# Side-chain requirements at an antibody interface with a YdhG-like protein

A surface built from loops and small helical residues poses an awkward chemical problem: much of what it offers is backbone, proline rings and methyl groups, interspersed with charges that are costly to remove from water. Such a site on a bacterial YdhG-like domain-containing protein was the target for an antibody Fv. All structures and binding effects described here were computed, and none was measured.

Target sequence: MTNRNPDVDAWFATYENPQKDLVQAVRNVMLAADSRLGEVIKWKAPTFVYKGNVASFFPRATRHVTLMFHTGASLPDPQGIFSGEGETGRSVQIADRADLDAKSEALQGLVRAWIAARDGSN

Starting Fv: VH: QVQLQESGPGLVKPSQTLSLTCSFSGFSLSRPGIAVGWIRQPSGKGLEWLAHINHDGSKYYNPSLKSRLTISKDTSKNQVSLKITSVTAADTAVYFCAHIFSGTGVIAYWGQGTLVTVSS VL: DIQMTQSTSSLSASVGDRVTITCRASQSIRARLNWYQQKPGKAVKLLIYYYVVPNSGVPSRFSGSGSGTDYTLTISSLQQEDFATYFCQQGYSKPLTFGQGTKLEIK

Co-folded model of the target and the binder:
Amino acid sequence: MTNRNPDVDAWFATYENPQKDLVQAVRNVMLAADSRLGEVIKWKAPTFVYKGNVASFFPRATRHVTLMFHTGASLPDPQGIFSGEGETGRSVQIADRADLDAKSEALQGLVRAWIAARDGSN
Amino acid sequence: QVQLQESGPGLVKPSQTLSLTCSFSGFSLSRPGIAVGWIRQPSGKGLEWLAHINHDGSKYYNPSLKSRLTISKDTSKNQVSLKITSVTAADTAVYFCAHIFSGTGVIAYWGQGTLVTVSS
Amino acid sequence: DIQMTQSTSSLSASVGDRVTITCRASQSIRARLNWYQQKPGKAVKLLIYYYVVPNSGVPSRFSGSGSGTDYTLTISSLQQEDFATYFCQQGYSKPLTFGQGTKLEIK
């Protein structure tokens, strides 16, 4: 059973960016982490959700795929894939398919930690 | 690649102050959510968290030892130091430096440890 | 302080066995349960964090489960390199506290 949302498919149908195929690949890695992860359009961008907003694409980036984890500072990142020094937000940048392959396990770990924290709260 | 290396005296006499230094690389302690701290293990025993210091300088100590512990950092040198005053034989242990995600309590990377023996 | 209890201090098992190691918290820790592996002469390794999330590079035979105060680390088919001491740790509140450890030995 897929956790895909047709509204996000429609958004991709009109999305023009040199990195479009890589953005789709990152989307697929994220959704594969757990079937409970959903997706919606928020802030004019694909946004992953599970009992809150997990991450959104930054769709205007053309040299890297950028995911913004809105409260990423609250997630453990033992593989060290986050960038950014804000109080709450973190980002992940993915340069190409090889970089995605290197970061896929870590990306899925972030999703699973988010879900575990939301489901494990007593 | 994250690396942490402990240095310490090896041998300390009772009642003296034990000083430990952790030198680390592969991450910055200036980044929010990052902490560096100390865990110890007496021979054949369990693990005991001692203290950690966050990016913003906030310090956290194990209450059972708090009056004897001082943690500090030098961000420009990528170093964190721990002092333990008035040591006894009970302070004999392997001391580990560790990278901790402070908001989550996850201890992501550990040094190899350094043995400290308290003996007259 | 939150006490973490690993009721079994040592386990004997053979290569290929399924092994479970249990850990109990004295109060709810809101899924902030981490598992570590310690071998002599090696750095301590984070295996599982937030009770179910494997760290990068951890073999798929390691898994975590649990709820509330009761947590389990499972090794589905024990390998020679898995003989080590395993610690649980809660990251919910300070002081951070560890279980006493479970030493996994060759039968």

Residues were numbered sequentially along each chain, without an antibody numbering scheme. In the starting model, heavy Phe101, Thr104, Val106 and Tyr109 and light Tyr49 gathered around the target loop from Leu75 to Pro78, while light Asn55 and Ser56 met target Gln79. Light Tyr50 and Val53 lay against the target helix around Ala113, and heavy Arg31 and Pro32 reached target Phe82, Glu85 and Arg90. In each trial, a script mutated the best design so far, termed the incumbent, and the variant was compared with it.

## The surroundings of target Pro76

In the first trial, heavy Thr104Ser was predicted to enhance engagement with the target. Threonine at this CDR-H3 position had touched target Leu75 and Pro76, whereas serine, lacking the methyl group, touched only Pro76. Elsewhere, heavy Arg31 gained packing against target Glu85 and Arg90, and heavy Pro32 against Glu87. The smaller residue may have let the heavy chain settle more favorably, and the variant became the incumbent.

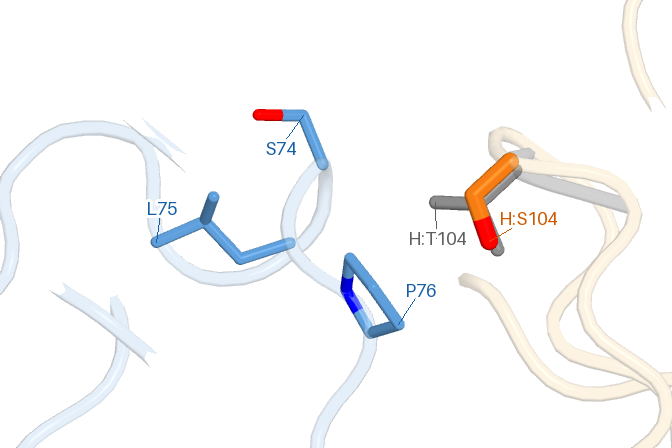
Heavy Thr104Ser is shown with the old side chain in gray, the new one in orange, and target Ser74, Leu75 and Pro76 in blue. These views use one predicted model apiece and draw its polar contacts as dashes; some don't hold up in repeat predictions, and the text doesn't count them.

With light Arg32Phe/Tyr50Trp, the predicted affinity fell sharply. Light Arg32 in CDR-L1 had only grazed target Ala117, while Tyr50 in CDR-L2 had rested on target Pro76, Ala113 and Ala117. The variant could not be placed reliably on the target. Crowding against the helix or loss of charge might have been responsible, but the effects of the two mutations could not be separated.

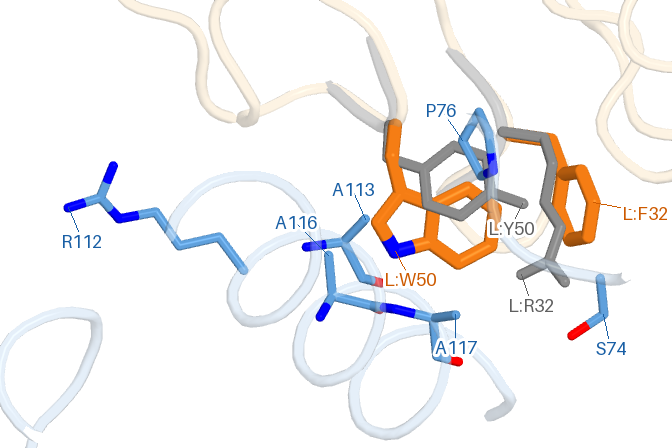
Light Arg32Phe/Tyr50Trp is laid onto the earlier design's pose, beside target Pro76, Arg112, Ala113, Ala116 and Ala117.

## CDR-H1 and the polar contacts

In modelled binding, the heavy Arg31Asn variant was severely impaired. The incumbent's arginine had hydrogen-bonded to the backbone of target Phe82 and Gly84, formed a salt bridge with Glu85, and packed against Glu85 and Arg90 despite the latter's like charge. Asparagine kept only the packing with Glu85, and light Leu46 lost contact with target Pro78. A short, neutral amide apparently could not replace a long side chain bearing a charged group of hydrogen-bond donors.

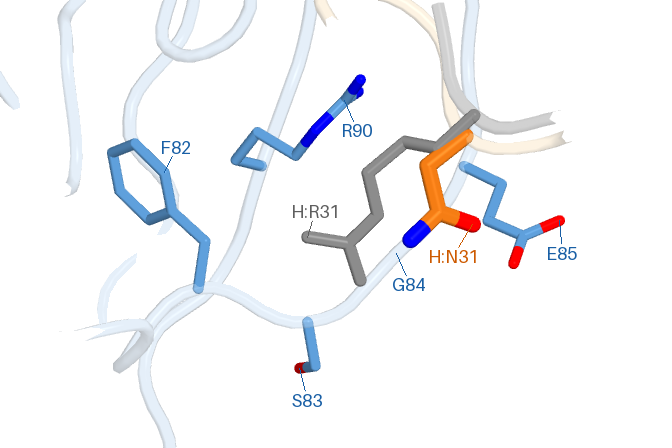
Heavy Arg31Asn is shown with target Phe82, Gly84, Glu85 and Arg90.

Against the incumbent, heavy Arg31Asp/Tyr109Thr was predicted to lose by a wide margin, and no dependable binding geometry emerged. Aspartate would put a negative charge near target Glu85, while threonine was probably too short to keep the hydrogen bond from heavy Tyr109 to the backbone of target Pro78. Either change, or both, could have caused the loss.

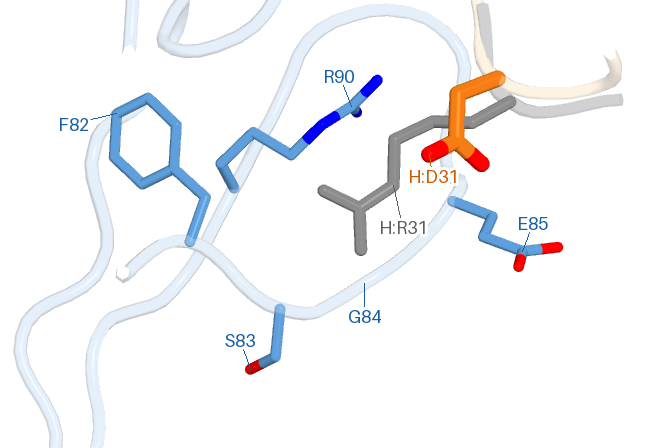
Heavy Arg31Asp appears beside target Phe82, Gly84, Glu85 and Arg90.

When the binder took on heavy Arg31Ser, its computed engagement was greatly impaired. Serine scarcely reached target Glu85 and Arg90, and the arginine's backbone hydrogen bonds and salt bridge disappeared. Light Leu46 again left target Pro78, and a new hydrogen bond from light Ser56 to target Gln79 did not compensate. Relieving repulsion from Arg90 seemed to be worth much less than the interactions surrendered.

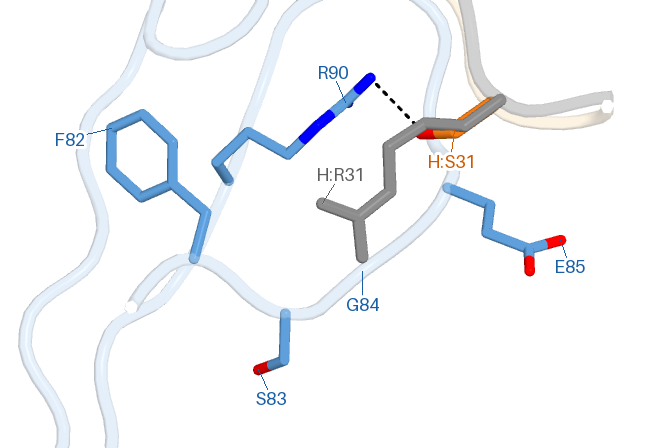
Heavy Arg31Ser is drawn with target Phe82, Gly84, Glu85 and Arg90.

With light Ser56Ala, the predicted affinity stayed about where it was. Alanine at this CDR-L2 position still lay against target Gln79 but lacked the hydroxyl that had bonded to target Glu105. That bond apparently contributed little, perhaps because water could satisfy the carboxylate equally well. The incumbent kept its serine.

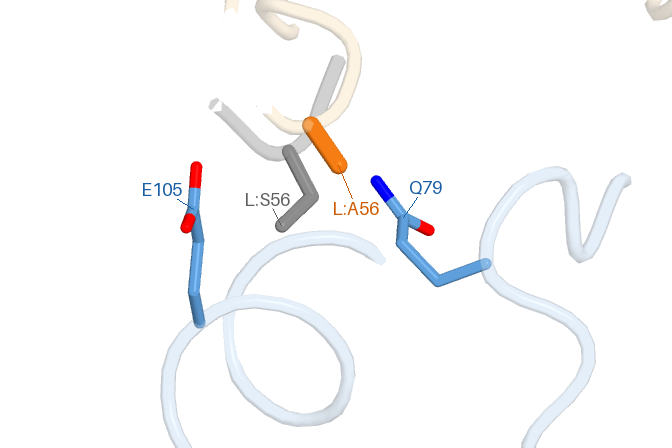
Light Ser56Ala is shown with target Gln79 and Glu105.

The heavy Pro32Arg variant was impaired in predicted binding. Arginine preserved the proline's packing against target Glu87 and its backbone hydrogen bond to target Arg90, and added a salt bridge with Glu87. However, it also brought another positive charge near Arg90. Heavy Arg31 exchanged packing with Arg90 for target Ser83, and light Arg30 lost target Ser121. Giving up proline's restraint on CDR-H1 may have cost more than the new ion pair returned.

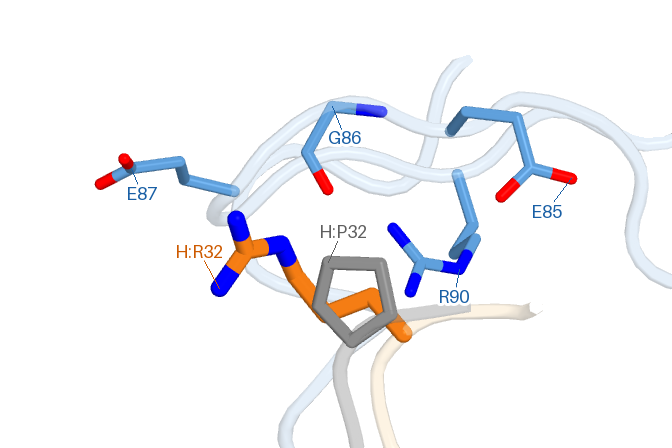
Heavy Pro32Arg appears with target Glu85, Gly86, Glu87 and Arg90.

## CDR-L2 and the target helix

Light Tyr50Ser roughly tied with the incumbent on computed binding and was not carried forward. Serine retained contact with target Ala113 but gave up Pro76 and Ala117. The aromatic ring therefore seemed to contribute less than its footprint suggested, although the contacts did not reveal why.

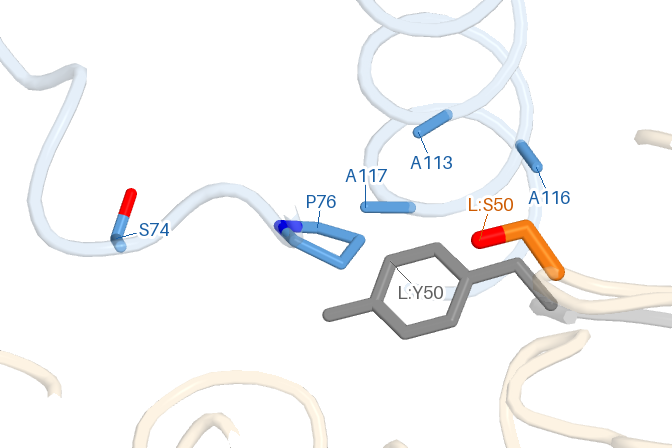
Light Tyr50Ser is shown with target Pro76, Ala113, Ala116 and Ala117.

Once the binder carried light Val53Leu/Ser56Asn, its engagement was expected to weaken. Valine had fitted against target Gly109, Arg112 and Ala113, whereas leucine missed Gly109. Asparagine stayed against target Gln79 but lost the bond to Glu105. Light Arg30 also shifted from target Ser121 to Gly120, and light Leu46 left target Pro78. Because alanine had shed the Glu105 bond without evident cost, a poorer fit of leucine against the helix was plausible, though an effect of asparagine could not be excluded.

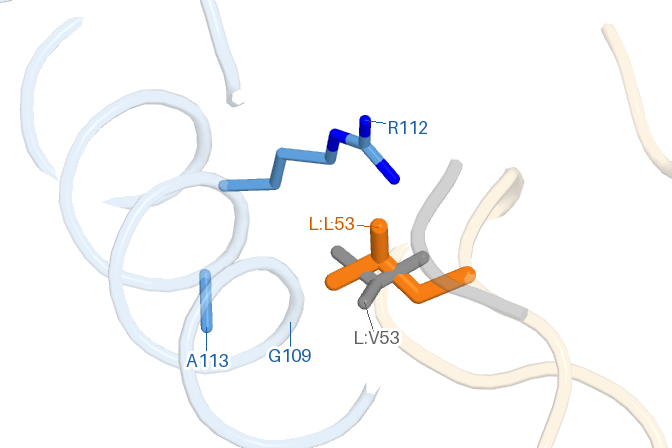
Light Val53Leu is drawn beside target Gly109, Arg112 and Ala113.

With heavy Phe101Val/light Tyr50Val, the modelled affinity dropped steeply. The phenylalanine in CDR-H3 had spanned target Pro76, Asp77 and Pro78, but valine reached only Pro76. Light Val50 kept target Pro76 and Ala117 while exchanging Ala113 for Ala116. Aromatic faces pack well against proline rings, and light position 50 had already tolerated serine, so loss of the phenylalanine was the likelier cause. Neither valine was tested alone, however.

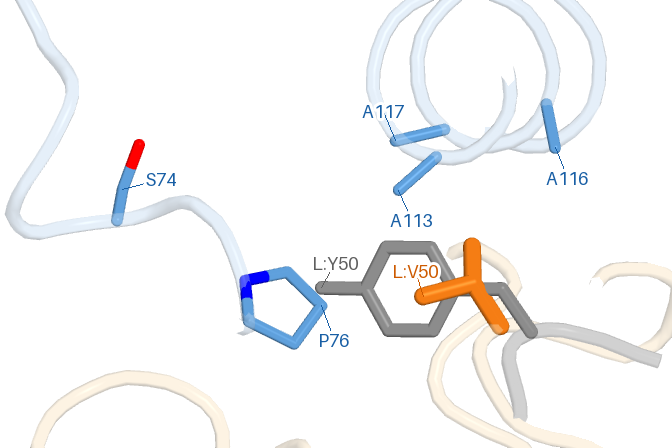
Light Tyr50Val appears with target Pro76, Ala113, Ala116 and Ala117.

## The margins of the interface

In predicted binding, the light Pro95Leu variant was improved, and it became the incumbent. Neither proline nor leucine at this CDR-L3 position made a lasting contact with the target, so the contacts did not explain the gain. An indirect effect on loop shape or on the pairing of the two chains was possible.

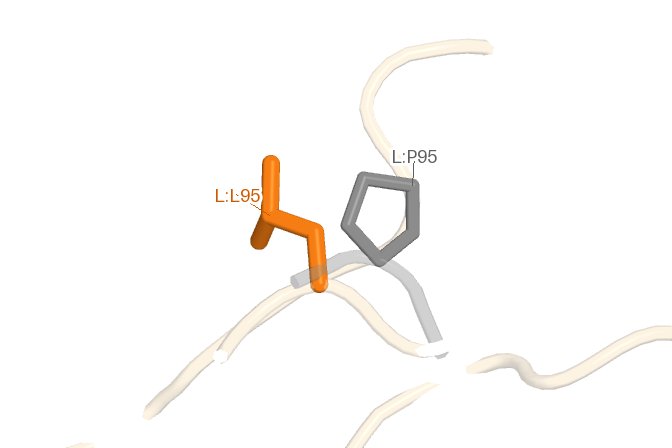
Light Pro95Leu is shown with no target residue close enough to be drawn.

Against the new incumbent, light Tyr92Leu was predicted to bind about equally well and was not retained. This CDR-L3 position had no persistent target contact with either side chain, consistent with the ring and hydroxyl being dispensable.

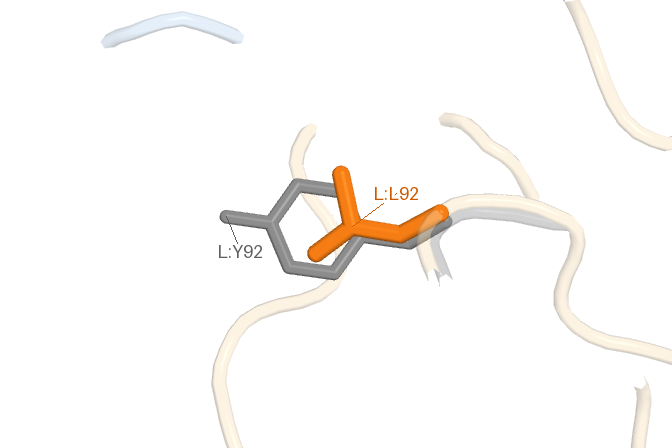
Light Tyr92Leu appears alone, with the target too distant to be drawn.

When the binder took on light Pro54Leu, its computed engagement was essentially preserved. Although flanked by contacting residues in CDR-L2, this position did not steadily touch the target before or after mutation. The loop apparently tolerated losing its proline, and the incumbent stood.

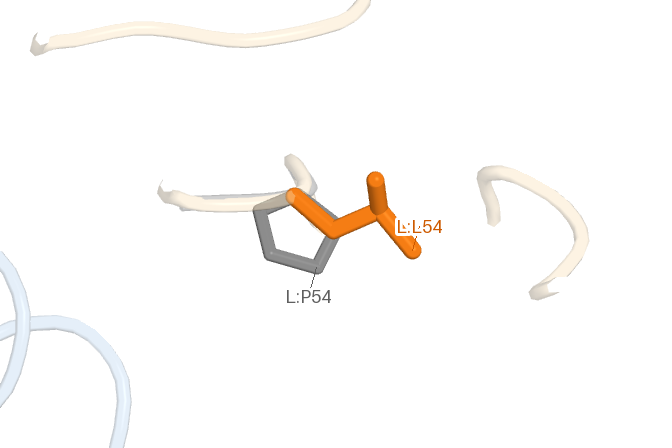
Light Pro54Leu is shown without target residues, none being near enough.

With heavy Gly103His/light Pro54Leu, the predicted affinity rose, and both mutations entered the incumbent. Glycine in CDR-H3 had only brushed target Ser74, whereas histidine supplied a ring that packed against it. Light Leu54 still made no stable contact, although light Ser56 regained a hydrogen bond to target Glu105. Since Pro54Leu alone had been neutral in the same background, the histidine probably supplied the gain, either by itself or in cooperation with the leucine.

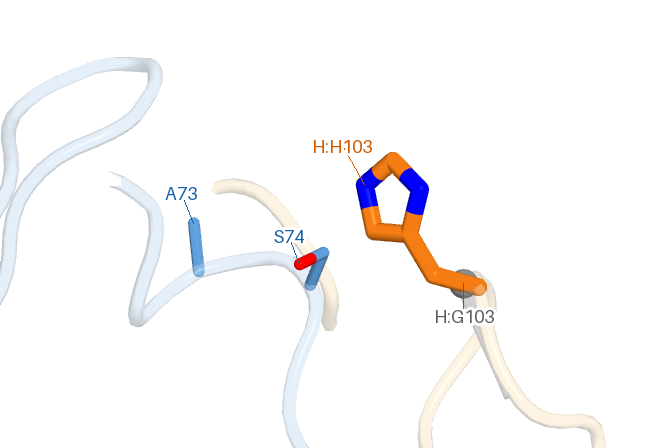
Heavy Gly103His is drawn with target Ala73 and Ser74.

## Heavy-chain contacts along the target loops

The heavy Arg31His variant was impaired in modelled binding. Histidine packed against target Glu85 and hydrogen-bonded to it, but lost the salt bridge, the backbone bonds to Phe82 and Gly84, and the packing with Phe82 and Arg90. Its hydrogen bond might explain a milder penalty than asparagine or serine had incurred in an earlier background. Even so, the shorter, mostly neutral side chain appeared to be only a partial substitute.

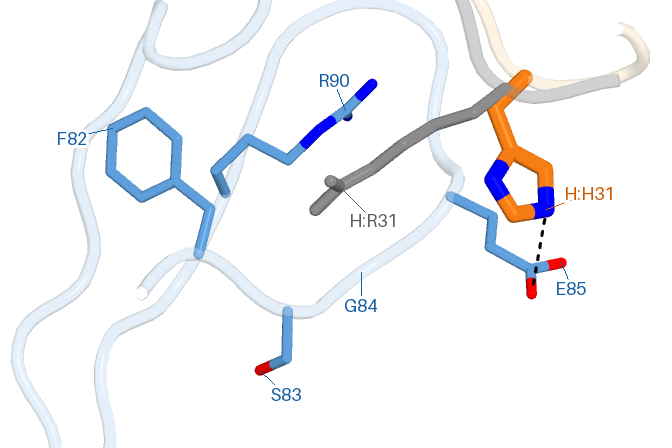
Heavy Arg31His is shown beside target Phe82, Gly84, Glu85 and Arg90.

Tried again on this incumbent, heavy Pro32Arg lost heavily on predicted binding. Packing with target Glu87 and the backbone bond to target Arg90 persisted, but this time no salt bridge formed with Glu87. Neighboring heavy Arg31 also lost its hydrogen bond and packing with target Phe82 and its salt bridge with Glu85. Both trials of this mutation thus suggested that the proline helped to position Arg31.

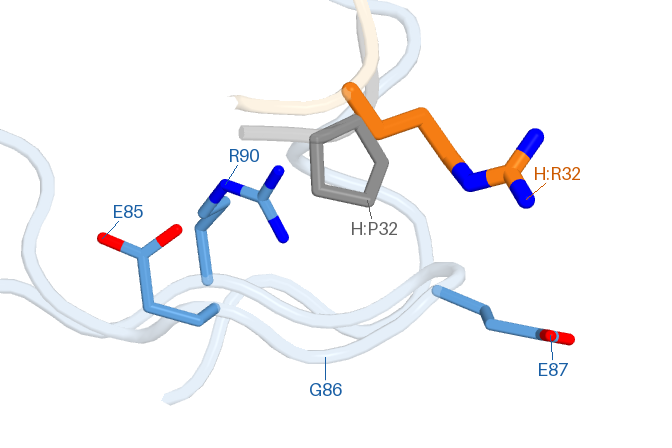
Heavy Pro32Arg is drawn beside target Glu85, Gly86, Glu87 and Arg90.

On taking heavy Phe101His, the binder was expected to engage the target less well. Histidine hydrogen-bonded to the backbone of target Ala73 and Leu75 and lay against Ser74, Leu75 and Pro76, but abandoned Asp77 and Pro78. The salt bridge between heavy Arg31 and target Glu85 was lost, and the backbone of light Gly57 replaced light Ser56 as the partner of target Glu105. The new polar bonds, which carry a desolvation cost, apparently did not repay the loss of phenyl packing across the prolines.

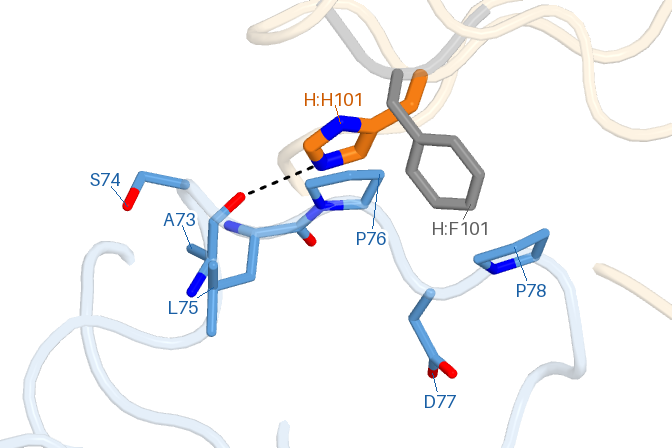
Heavy Phe101His is shown with target residues Ala73 through Pro78.

## The interface as a whole

The best design carried heavy Gly103His/Thr104Ser and light Pro54Leu/Pro95Leu. It was predicted to bind far better than the starting Fv, and its interface was modelled with confidence.

Final Fv: VH: QVQLQESGPGLVKPSQTLSLTCSFSGFSLSRPGIAVGWIRQPSGKGLEWLAHINHDGSKYYNPSLKSRLTISKDTSKNQVSLKITSVTAADTAVYFCAHIFSHSGVIAYWGQGTLVTVSS VL: DIQMTQSTSSLSASVGDRVTITCRASQSIRARLNWYQQKPGKAVKLLIYYYVVLNSGVPSRFSGSGSGTDYTLTISSLQQEDFATYFCQQGYSKLLTFGQGTKLEIK

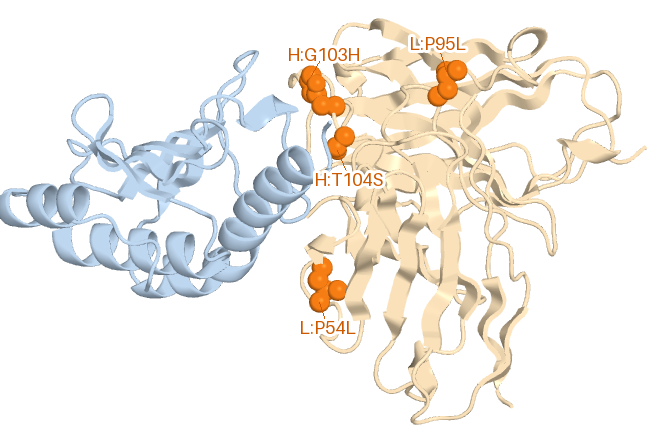
The whole final complex is shown with the target in pale blue, the binder in pale orange, and side chains that differ from the start as orange spheres.

The predictions favored a long, cationic hydrogen-bond donor at heavy position 31, where arginine reached both target Glu85 and the backbone of Phe82 and Gly84, with a rigid proline beside it at heavy 32. They also favored a nonpolar aromatic ring at heavy 101 across target Pro76 to Pro78, a segment further enclosed by heavy Val106, Ala108 and Tyr109 and light Tyr49. Nearby, a small serine suited heavy 104, and histidine probably suited heavy 103. Leucine at light 95 helped without any steady contact.

The ring of light Tyr50, the hydroxyl of light Ser56 and the ring of light Tyr92 each appeared dispensable. Larger residues at light 50 and 53 warranted caution, although they were tested only in paired mutations. The predictions most clearly disfavored shortening or neutralizing heavy Arg31, replacing heavy Pro32 with arginine, and trading the nonpolar ring of heavy Phe101 for additional hydrogen bonds.